The target is a heavy-metal-associated domain-containing protein: MEQTISVEGMTCDHCEKSVKDALQELPGVNNVEVTSNPGKAVVDFDNAKVTLADLEKAIAEAGYTPMIDTNM

The starting design is an antibody Fv: VH: EVQLLESGGGLVQPGGSLRLSCAASGFNFDYVWFAWVRQAPGKGLEWVSRITLKGKSKHYADSVKGRFTISRDNSKNTLYLQMNSLRAEDTAVYYCAGFRFIFSGESVVRSQFGLDHWGQGTLVTVSS VL: DIQMTQSPSSLSASVGDRVTITCRASQSISDQLAWYQQKPGKAPKLLIYKASNLHTGVPSRFSGSGSGTEFSLTISGLQPDDFATYYCQQSYNPPSTFGQGTKVEIK

The predicted pose of the binder on its target:
């Protein structure tokens, strides 16, 4: 299962690695691609083991803001 | 019903130490980044430190780095600030404040993206 | 560090006036700006988050706008309860920083 999460606060050279590492350490995450400007993470994961909320919490725990899906 | 209550302020000599506590109730402590924000008498707000949901990431203002330590005990719903090597310029009212998150699958929105919960502050005076 | 500069530092206004406070960031902060109101002896109170979103319970006479480096808080139809000091805050890049404050006084 693949999901794109918008991520705010990635303003440094090491921010992409920090987000990538935080997501990869979760059980059930298979692949992570992180970019900045605009900040986002594309995550391939096993939804039976890890939820979208878990991915968002990991980003928040790393010190970055996952974007809440709005009516856009 | 949401409450943040700071304690531990007081008068201390330069070079001394204090530990501030912030007791929280009325909300899910686990979904909140906490910050300490201080305000010197007659001055503006100064961000001091921030701690993530489980404490894996911590950040400090340069003015306090190496002297202050933020921590949290989620089992006790309590945030801490250990202040060492205190200086006259650390004199301020210290506020704890919460930045609440809403995560996917939690469709009932109860908080905002900002420091939406603040305590009333505790005064720290550093004077010889 | 990202510097936040508020303008004006203070202003005098009458009840019913429209007032605008600006906040400029030293580099782009996207929309990661919040506005706070503080009265003497009280903790700050969140008004606006993500540049333009009203926090729950804040009167609709408050509005925020801007993105990137320039932001404003507007109070349309100033009320006696609105005489306070206002602060902007960026949370885009640590360390988070506040503007120096804008004091709104009764004329």
């Amino acid at each position: 299962m693949e999901q794109t999460i918008s991520v705010e606060g990635m303003t440094c050279d090491h921010c992409e690695k920090s987000v990538k590492d935080a997501l990869q350490e979760l059980p059930g995450v298979n692949n992570v691609e992180v970019t900045s400007n605009p900040g986002k993470a594309v995550v391939d994961f096993d939804n039976a083991k890890v939820t979208l909320a878990d991915l968002e919490k990991a980003i928040a725990e790393a010190g970055y803001t996952p974007m809440i899906d709005t009516n856009m | 019903e949401v409450q943040l209550l700071e304690s531990g302020g007081g008068l201390v000599q330069p070079g001394g130490s204090l530990r501030l506590s912030c007791a929280a109730s009325g909300f899910n402590f686990d979904y909140v980044w906490f910050a300490w924000v201080r305000q010197a008498p007659g001055k503006g707000l100064e961000w001091v430190s921030r701690i993530t949901l489980k404490g894996k990431s911590k950040h400090y203002a340069d003015s306090v780095k190496g002297r202050f330590t933020i921590s949290r005990d989620n089992s006790k719903n309590t945030l801490y600030l250990q202040m060492n090597s205190l200086r006259a310029e650390d004199t301020a009212v210290y506020y704890c404040a919460g930045f609440r998150f809403i995560f996917s699958g939690e469709s009932v929105v109860r908080s905002q993206f900002g420091l939406d919960h603040w305590g009333q502050g505790t005064l720290v005076t550093v004077s010889s | 560090d990202i510097q936040m500069t508020q303008s004006p530092s203070s202003l005098s206004a009458s009840v019913g006036d429209r007032v605008t406070i600006t906040c400029r960031a030293s580099q782009s902060i996207s929309d990661q700006l919040a506005w706070y109101q503080q009265k003497p002896g009280k903790a700050p109170k969140l008004l606006i988050y993500k540049a333009s979103n009203l926090h729950t319970g804040v009167p609709s006479r408050f509005s925020g706008s801007g993105s990137g480096t320039e932001f404003s808080l507007t109070i349309s139809g100033l009320q006696p309860d609105d005489f306070a000091t206002y602060y902007c805050q960026q949370s885009y890049n640590p360390p988070s920083t506040f503007g120096q404050g804008t004091k709104v006084e009764i004329k």

All structures and binding effects described here come from computation rather than measurement. Numbering is sequential along each chain; H: and L: mark the antibody's heavy and light chains, and target residues have no prefix.

The heavy chain grips a target helix. Its CDR-H2 loop surrounds E61 with hydrogen bonds, H:Y31 bonds to K57, and H:W33, H:F101 and H:F103 cover the surface around A60. The light chain meets a loop at E8 and T11.

How would you classify V to L at position H:108 with P to Q at L:94, where neither original residue steadily touches the target? Predicted to be neutral, so the start remains the running best. H:L108 reaches P66 and I68 and bonds to E56 through its backbone, H:E106 gains a backbone bond with A53, and L:Q94 stays out of contact. The added contacts bring no evident net benefit.

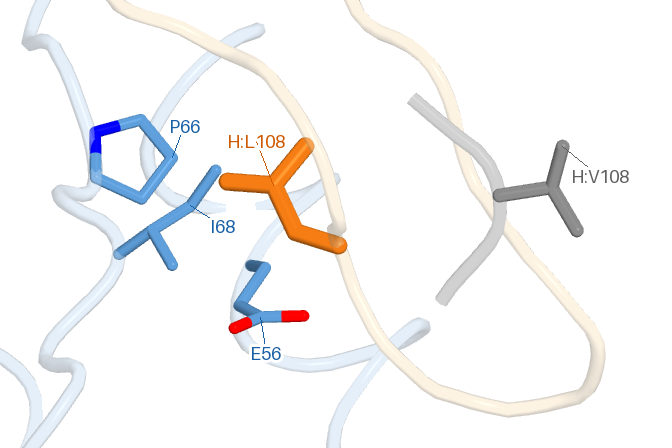
V to L at H:108 near E56, P66 and I68, with the old side chain gray, the new one orange and target residues blue. Only one of the repeated predictions is pictured each time, with dashes for its possible hydrogen bonds; only those that persist from model to model count as bonds in the text.

H:T52 hydrogen-bonds to E61's side chain and backbone, while H:I102 has no steady contact. Do T to I at H:52 and I to D at H:102 weaken predicted binding? Yes, greatly, in the prediction. No reliable pose emerges. Isoleucine lacks threonine's hydroxyl, a plausible cause, though the new aspartate may contribute.

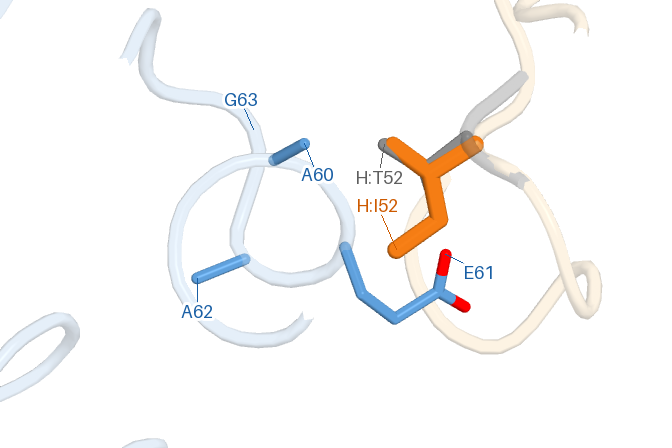
T to I at H:52, overlaid on the earlier pose beside A60, E61, A62 and G63.

H:F103 lies against E56, K57 and A60, and L:Y92 against T11. With F to K at H:103 and Y to D at L:92, would modelled binding be weaker or stronger? Much weaker, the prediction says, and the antibody's placement becomes uncertain. Both replacements trade an aromatic surface for a charge, which is probably costly to bury.

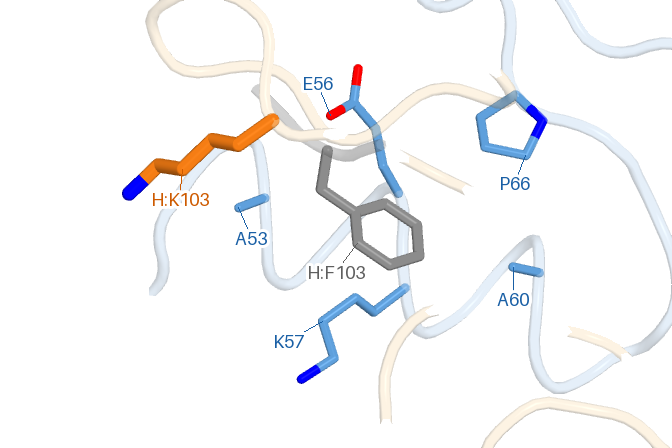
F to K at H:103, with A53, E56, K57, A60 and P66.

How would you classify V to L at the non-contacting H:108, now paired with Y to L at L:92, which rests on T11? Predicted to enhance affinity, and it becomes the running best. H:L108 again meets E56, P66 and I68, H:E106 bonds to A53, and L:L92 covers G9 and T11. E8 loses its hydrogen bond with L:Q32 and salt bridge with L:K50. Nonpolar packing may outweigh those losses, but neither leucine is tested alone.

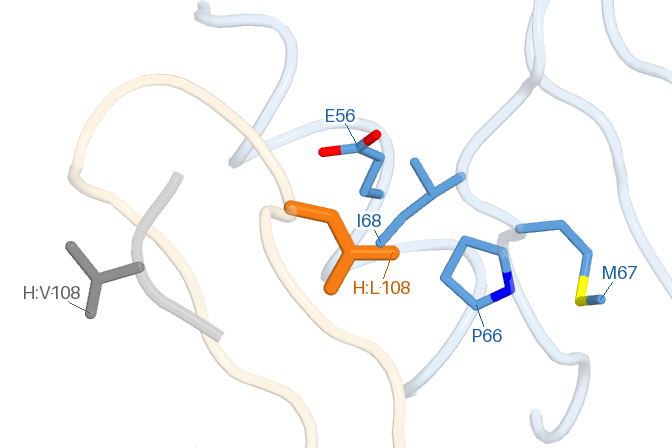
V to L at H:108, overlaid on the new pose near E56, P66, M67 and I68.

H:G55 offers E61 a backbone hydrogen bond. Does G to K at H:55 weaken computed binding? Yes, a large loss is predicted, with no dependable pose. Although lysine might seem suited to nearby E25 and E61, this turn probably needs glycine's small size or backbone freedom.

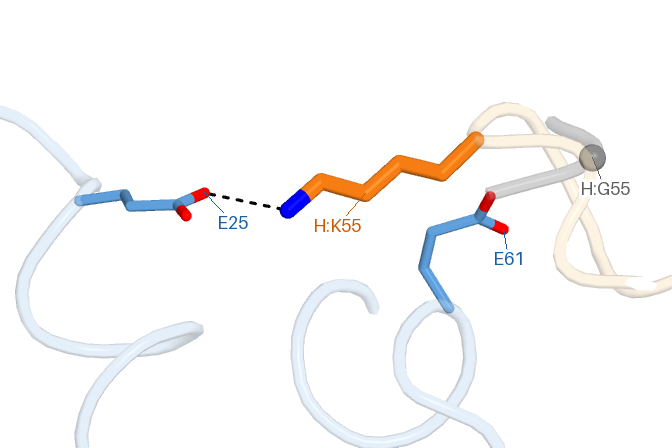
G to K at H:55, with E25 and E61.

H:L53 touches K57 and A60, and its backbone bonds to E61. Would L to F at H:53 make predicted binding weaker or stronger? Stronger, as modelled, and this variant is carried forward. The phenylalanine keeps the backbone bond and lies across A60 and E61. Its broad ring presumably covers this stretch of helix better.

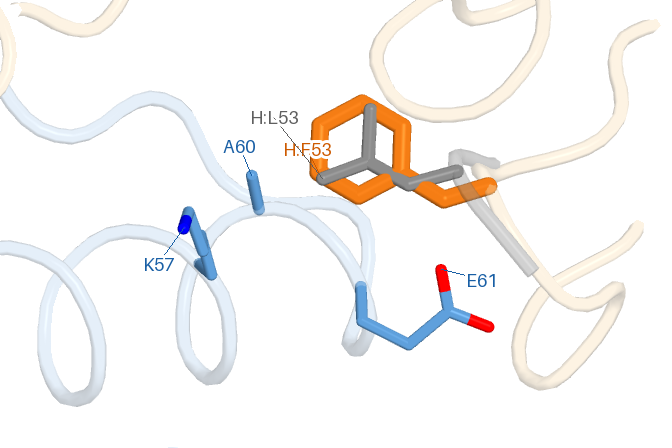
L to F at H:53, with K57, A60 and E61.

H:F103 now sits against A53 and K57, while L:Q32 grazes E8 and M67. How would you classify F to M at H:103 with Q to E at L:32? Predicted to reduce affinity sharply. Methionine retains only A53, neighboring contacts rearrange, and L:E32 puts a negative charge beside E8. Lost packing and repulsion could both matter.

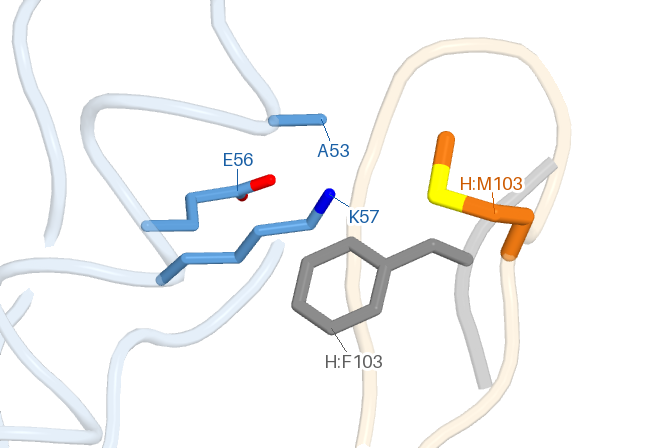
F to M at H:103, with A53, E56 and K57.

L:S30 only brushes E8. Does S to Y at L:30 weaken modelled binding? Yes, it is predicted to. The tyrosine merely skims N37, and H:S107 loses contact with L52. The ring seems to find little to cover, though the contacts do not clearly explain the decline.

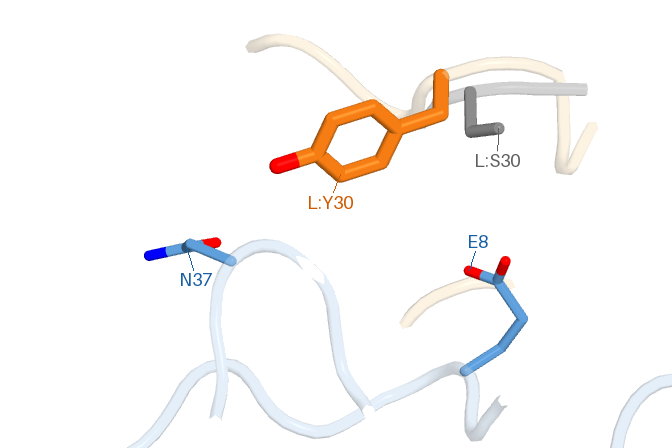
S to Y at L:30, with E8 and N37.

H:R50 lightly touches G63, and H:F53 covers A60 and E61. With R to G at H:50 and F to M at H:53, would predicted binding be weaker or stronger? Far weaker, as computed. Methionine keeps the backbone bond but loses the packing, and glycine has no steady contact. H:S57 gains bonds to the backbones of E61 and A62, apparently too little compensation. Removing arginine might also loosen the antibody's own structure.

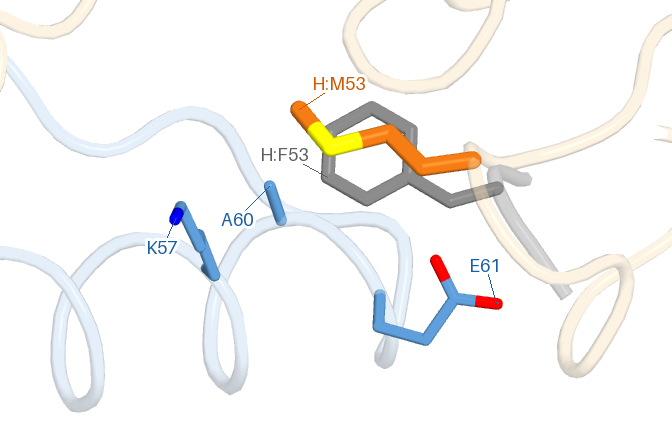
F to M at H:53, with K57, A60 and E61.

H:W33 bonds to A60's backbone and lies against A60, G63 and Y64. How would you classify W to N at H:33? Strongly affinity-reducing, as modelled, with no trustworthy pose. Asparagine can donate a hydrogen bond, but probably lacks the reach and flat surface needed at the helix's end.

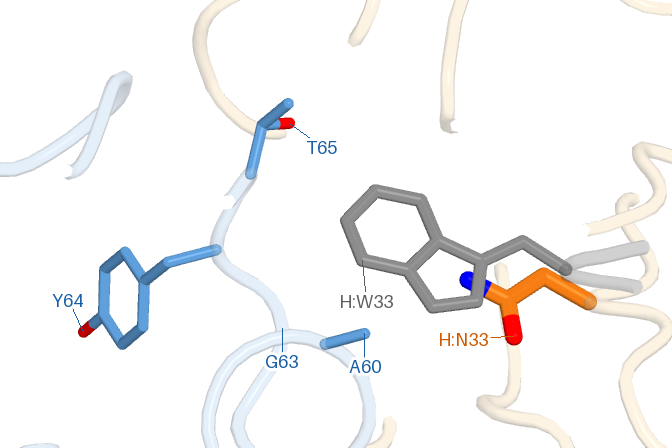
W to N at H:33, with A60, G63, Y64 and T65.

With H:R50 skimming G63 and H:F103 against A53 and K57, do R to E at H:50 and F to M at H:103 weaken predicted binding? Yes, severely, as computed. The pose is unresolved. This methionine allowed a pose earlier, so reversing a charge near an acidic target surface may add to the damage.

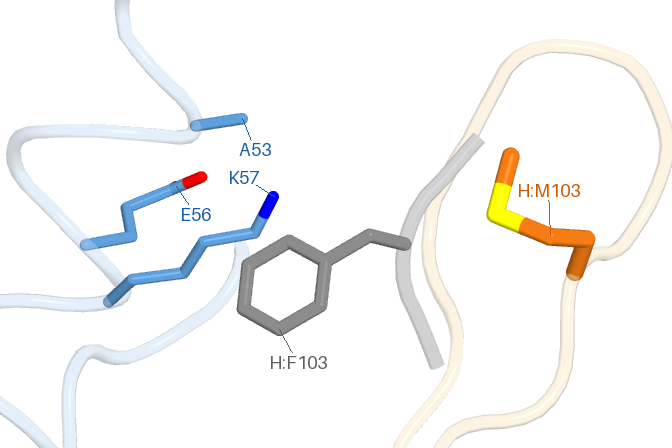
F to M at H:103, overlaid on the earlier pose beside A53, E56 and K57.

H:Y31 touches and hydrogen-bonds to K57, while H:F113 rests on T65 and M67. Would Y to N at H:31 with F to G at H:113 make computed binding weaker or stronger? Probably neither; the prediction is roughly equal, and the running best stands. Asparagine just reaches K57 and glycine loses contact. H:F53 picks up K57, perhaps compensating, so these rings seem less essential than their contacts suggest.

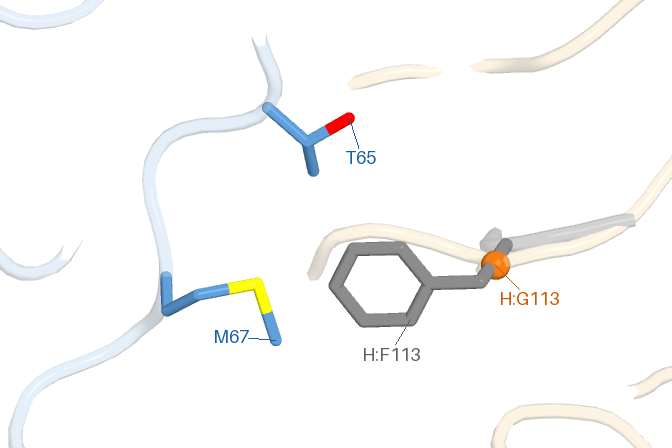
F to G at H:113, with T65 and M67.

H:S57 grazes E61, A62 and G63, and L:L92 covers G9 and T11. How would you classify S to G at H:57 with L to N at L:92? Predicted to lower affinity greatly. Glycine gains a backbone bond with E61, but asparagine only brushes E8 and G9, and L:N93 loses its bond to T11. A looser light-chain grip is a likely contributor.

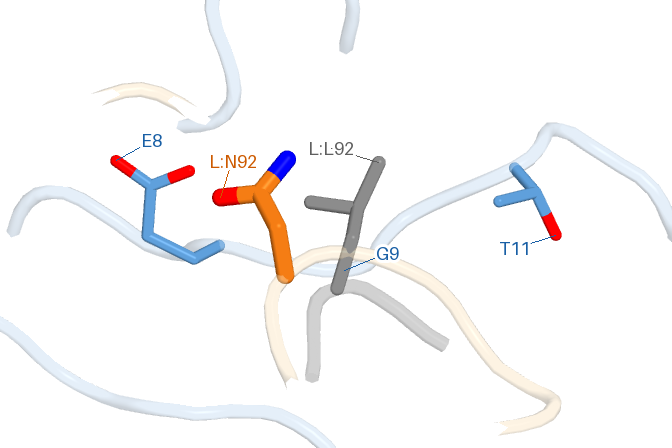
L to N at L:92, with E8, G9 and T11.

H:R110 has slight contact with I68, as L:Q32 does with E8 and M67. Do R to E at H:110 and Q to L at L:32 weaken modelled binding? No, they are predicted to strengthen it, giving a new running best. H:E110 remains peripheral, while L:L32 settles against E8, possibly along its nonpolar stem. H:F113 gains I68 and H:F101 loses A60. Closer packing may help, but the replacements' effects cannot be separated.

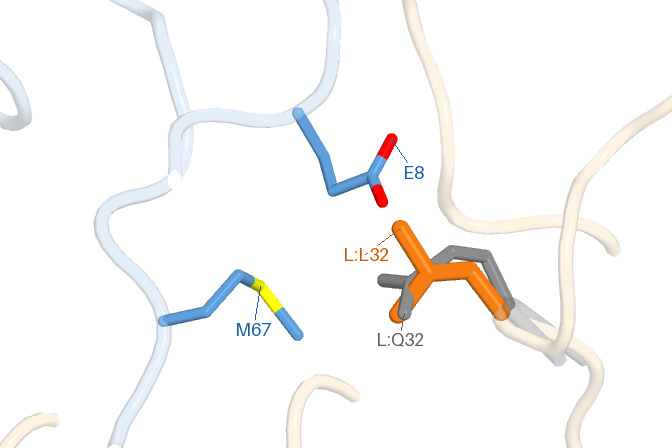
Q to L at L:32, with E8 and M67.

H:L108 bonds to E56 through its backbone and touches P66 and I68; L:L92 now meets E8 and G9. With L to P at H:108 and L to N at L:92, would predicted binding be weaker or stronger? Much weaker, as modelled, and no convincing pose appears. Proline cannot donate a backbone hydrogen bond and may distort the loop, compounding any cost of the asparagine.

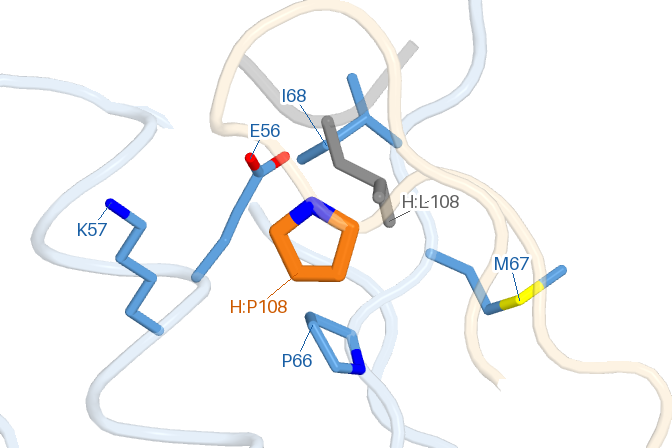
L to P at H:108, with E56, K57, P66, M67 and I68.

H:F103 lies against A53, E56 and K57, while L:S30 brushes E8. How would you classify F to Q at H:103 with S to K at L:30? Heavily affinity-reducing, by prediction. L:K30 forms a salt bridge with E8, but glutamine keeps only A53. Despite some new contacts nearby, H:F101 loses P66 and H:L108 loses P66 and I68. The phenylalanine may therefore also hold its loop in place.

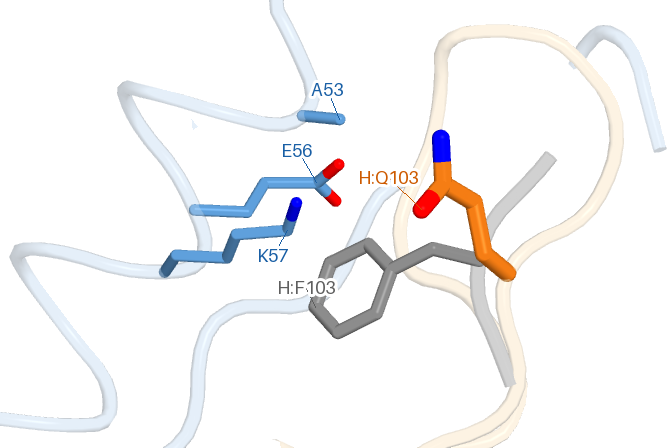
F to Q at H:103, with A53, E56 and K57.

The best design carries H:F53, H:L108, H:E110, L:L32 and L:L92, and is predicted to bind far better than the start, with a confidently modelled interface: VH: EVQLLESGGGLVQPGGSLRLSCAASGFNFDYVWFAWVRQAPGKGLEWVSRITFKGKSKHYADSVKGRFTISRDNSKNTLYLQMNSLRAEDTAVYYCAGFRFIFSGESLVESQFGLDHWGQGTLVTVSS VL: DIQMTQSPSSLSASVGDRVTITCRASQSISDLLAWYQQKPGKAPKLLIYKASNLHTGVPSRFSGSGSGTEFSLTISGLQPDDFATYYCQQSLNPPSTFGQGTKVEIK

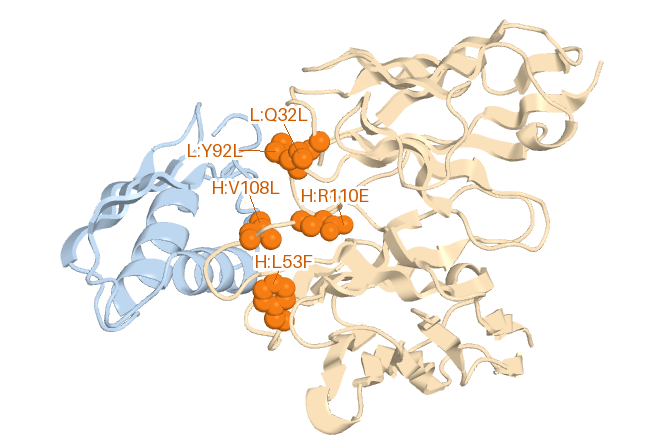
The final complex, with the target pale blue, the antibody pale orange and changed side chains as orange spheres.

What does this target want from a binder? The predictions favor aromatic cover along the helix from A53 to E61: tryptophan at H:33, phenylalanine at H:53 and, judging from paired replacements, phenylalanine at H:103. Around E61 they favor keeping the hydrogen-bonding loop intact, especially H:G55 and probably H:T52. Leucines appear to suit H:108 against P66 and I68, and L:32 and L:92 against E8 and G9, though each is tested only in combination. H:Y31 and H:F113 seem more negotiable.

The predictions argue against shrinking the central rings, replacing H:G55 with a long side chain, or adding bulk like tyrosine at L:30. More tentatively, they discourage proline at H:108, polar residues at L:92, a negative charge beside E8 and the removal of H:R50. In these models, an extra hydrogen bond or salt bridge does not rescue a variant that gives up central packing.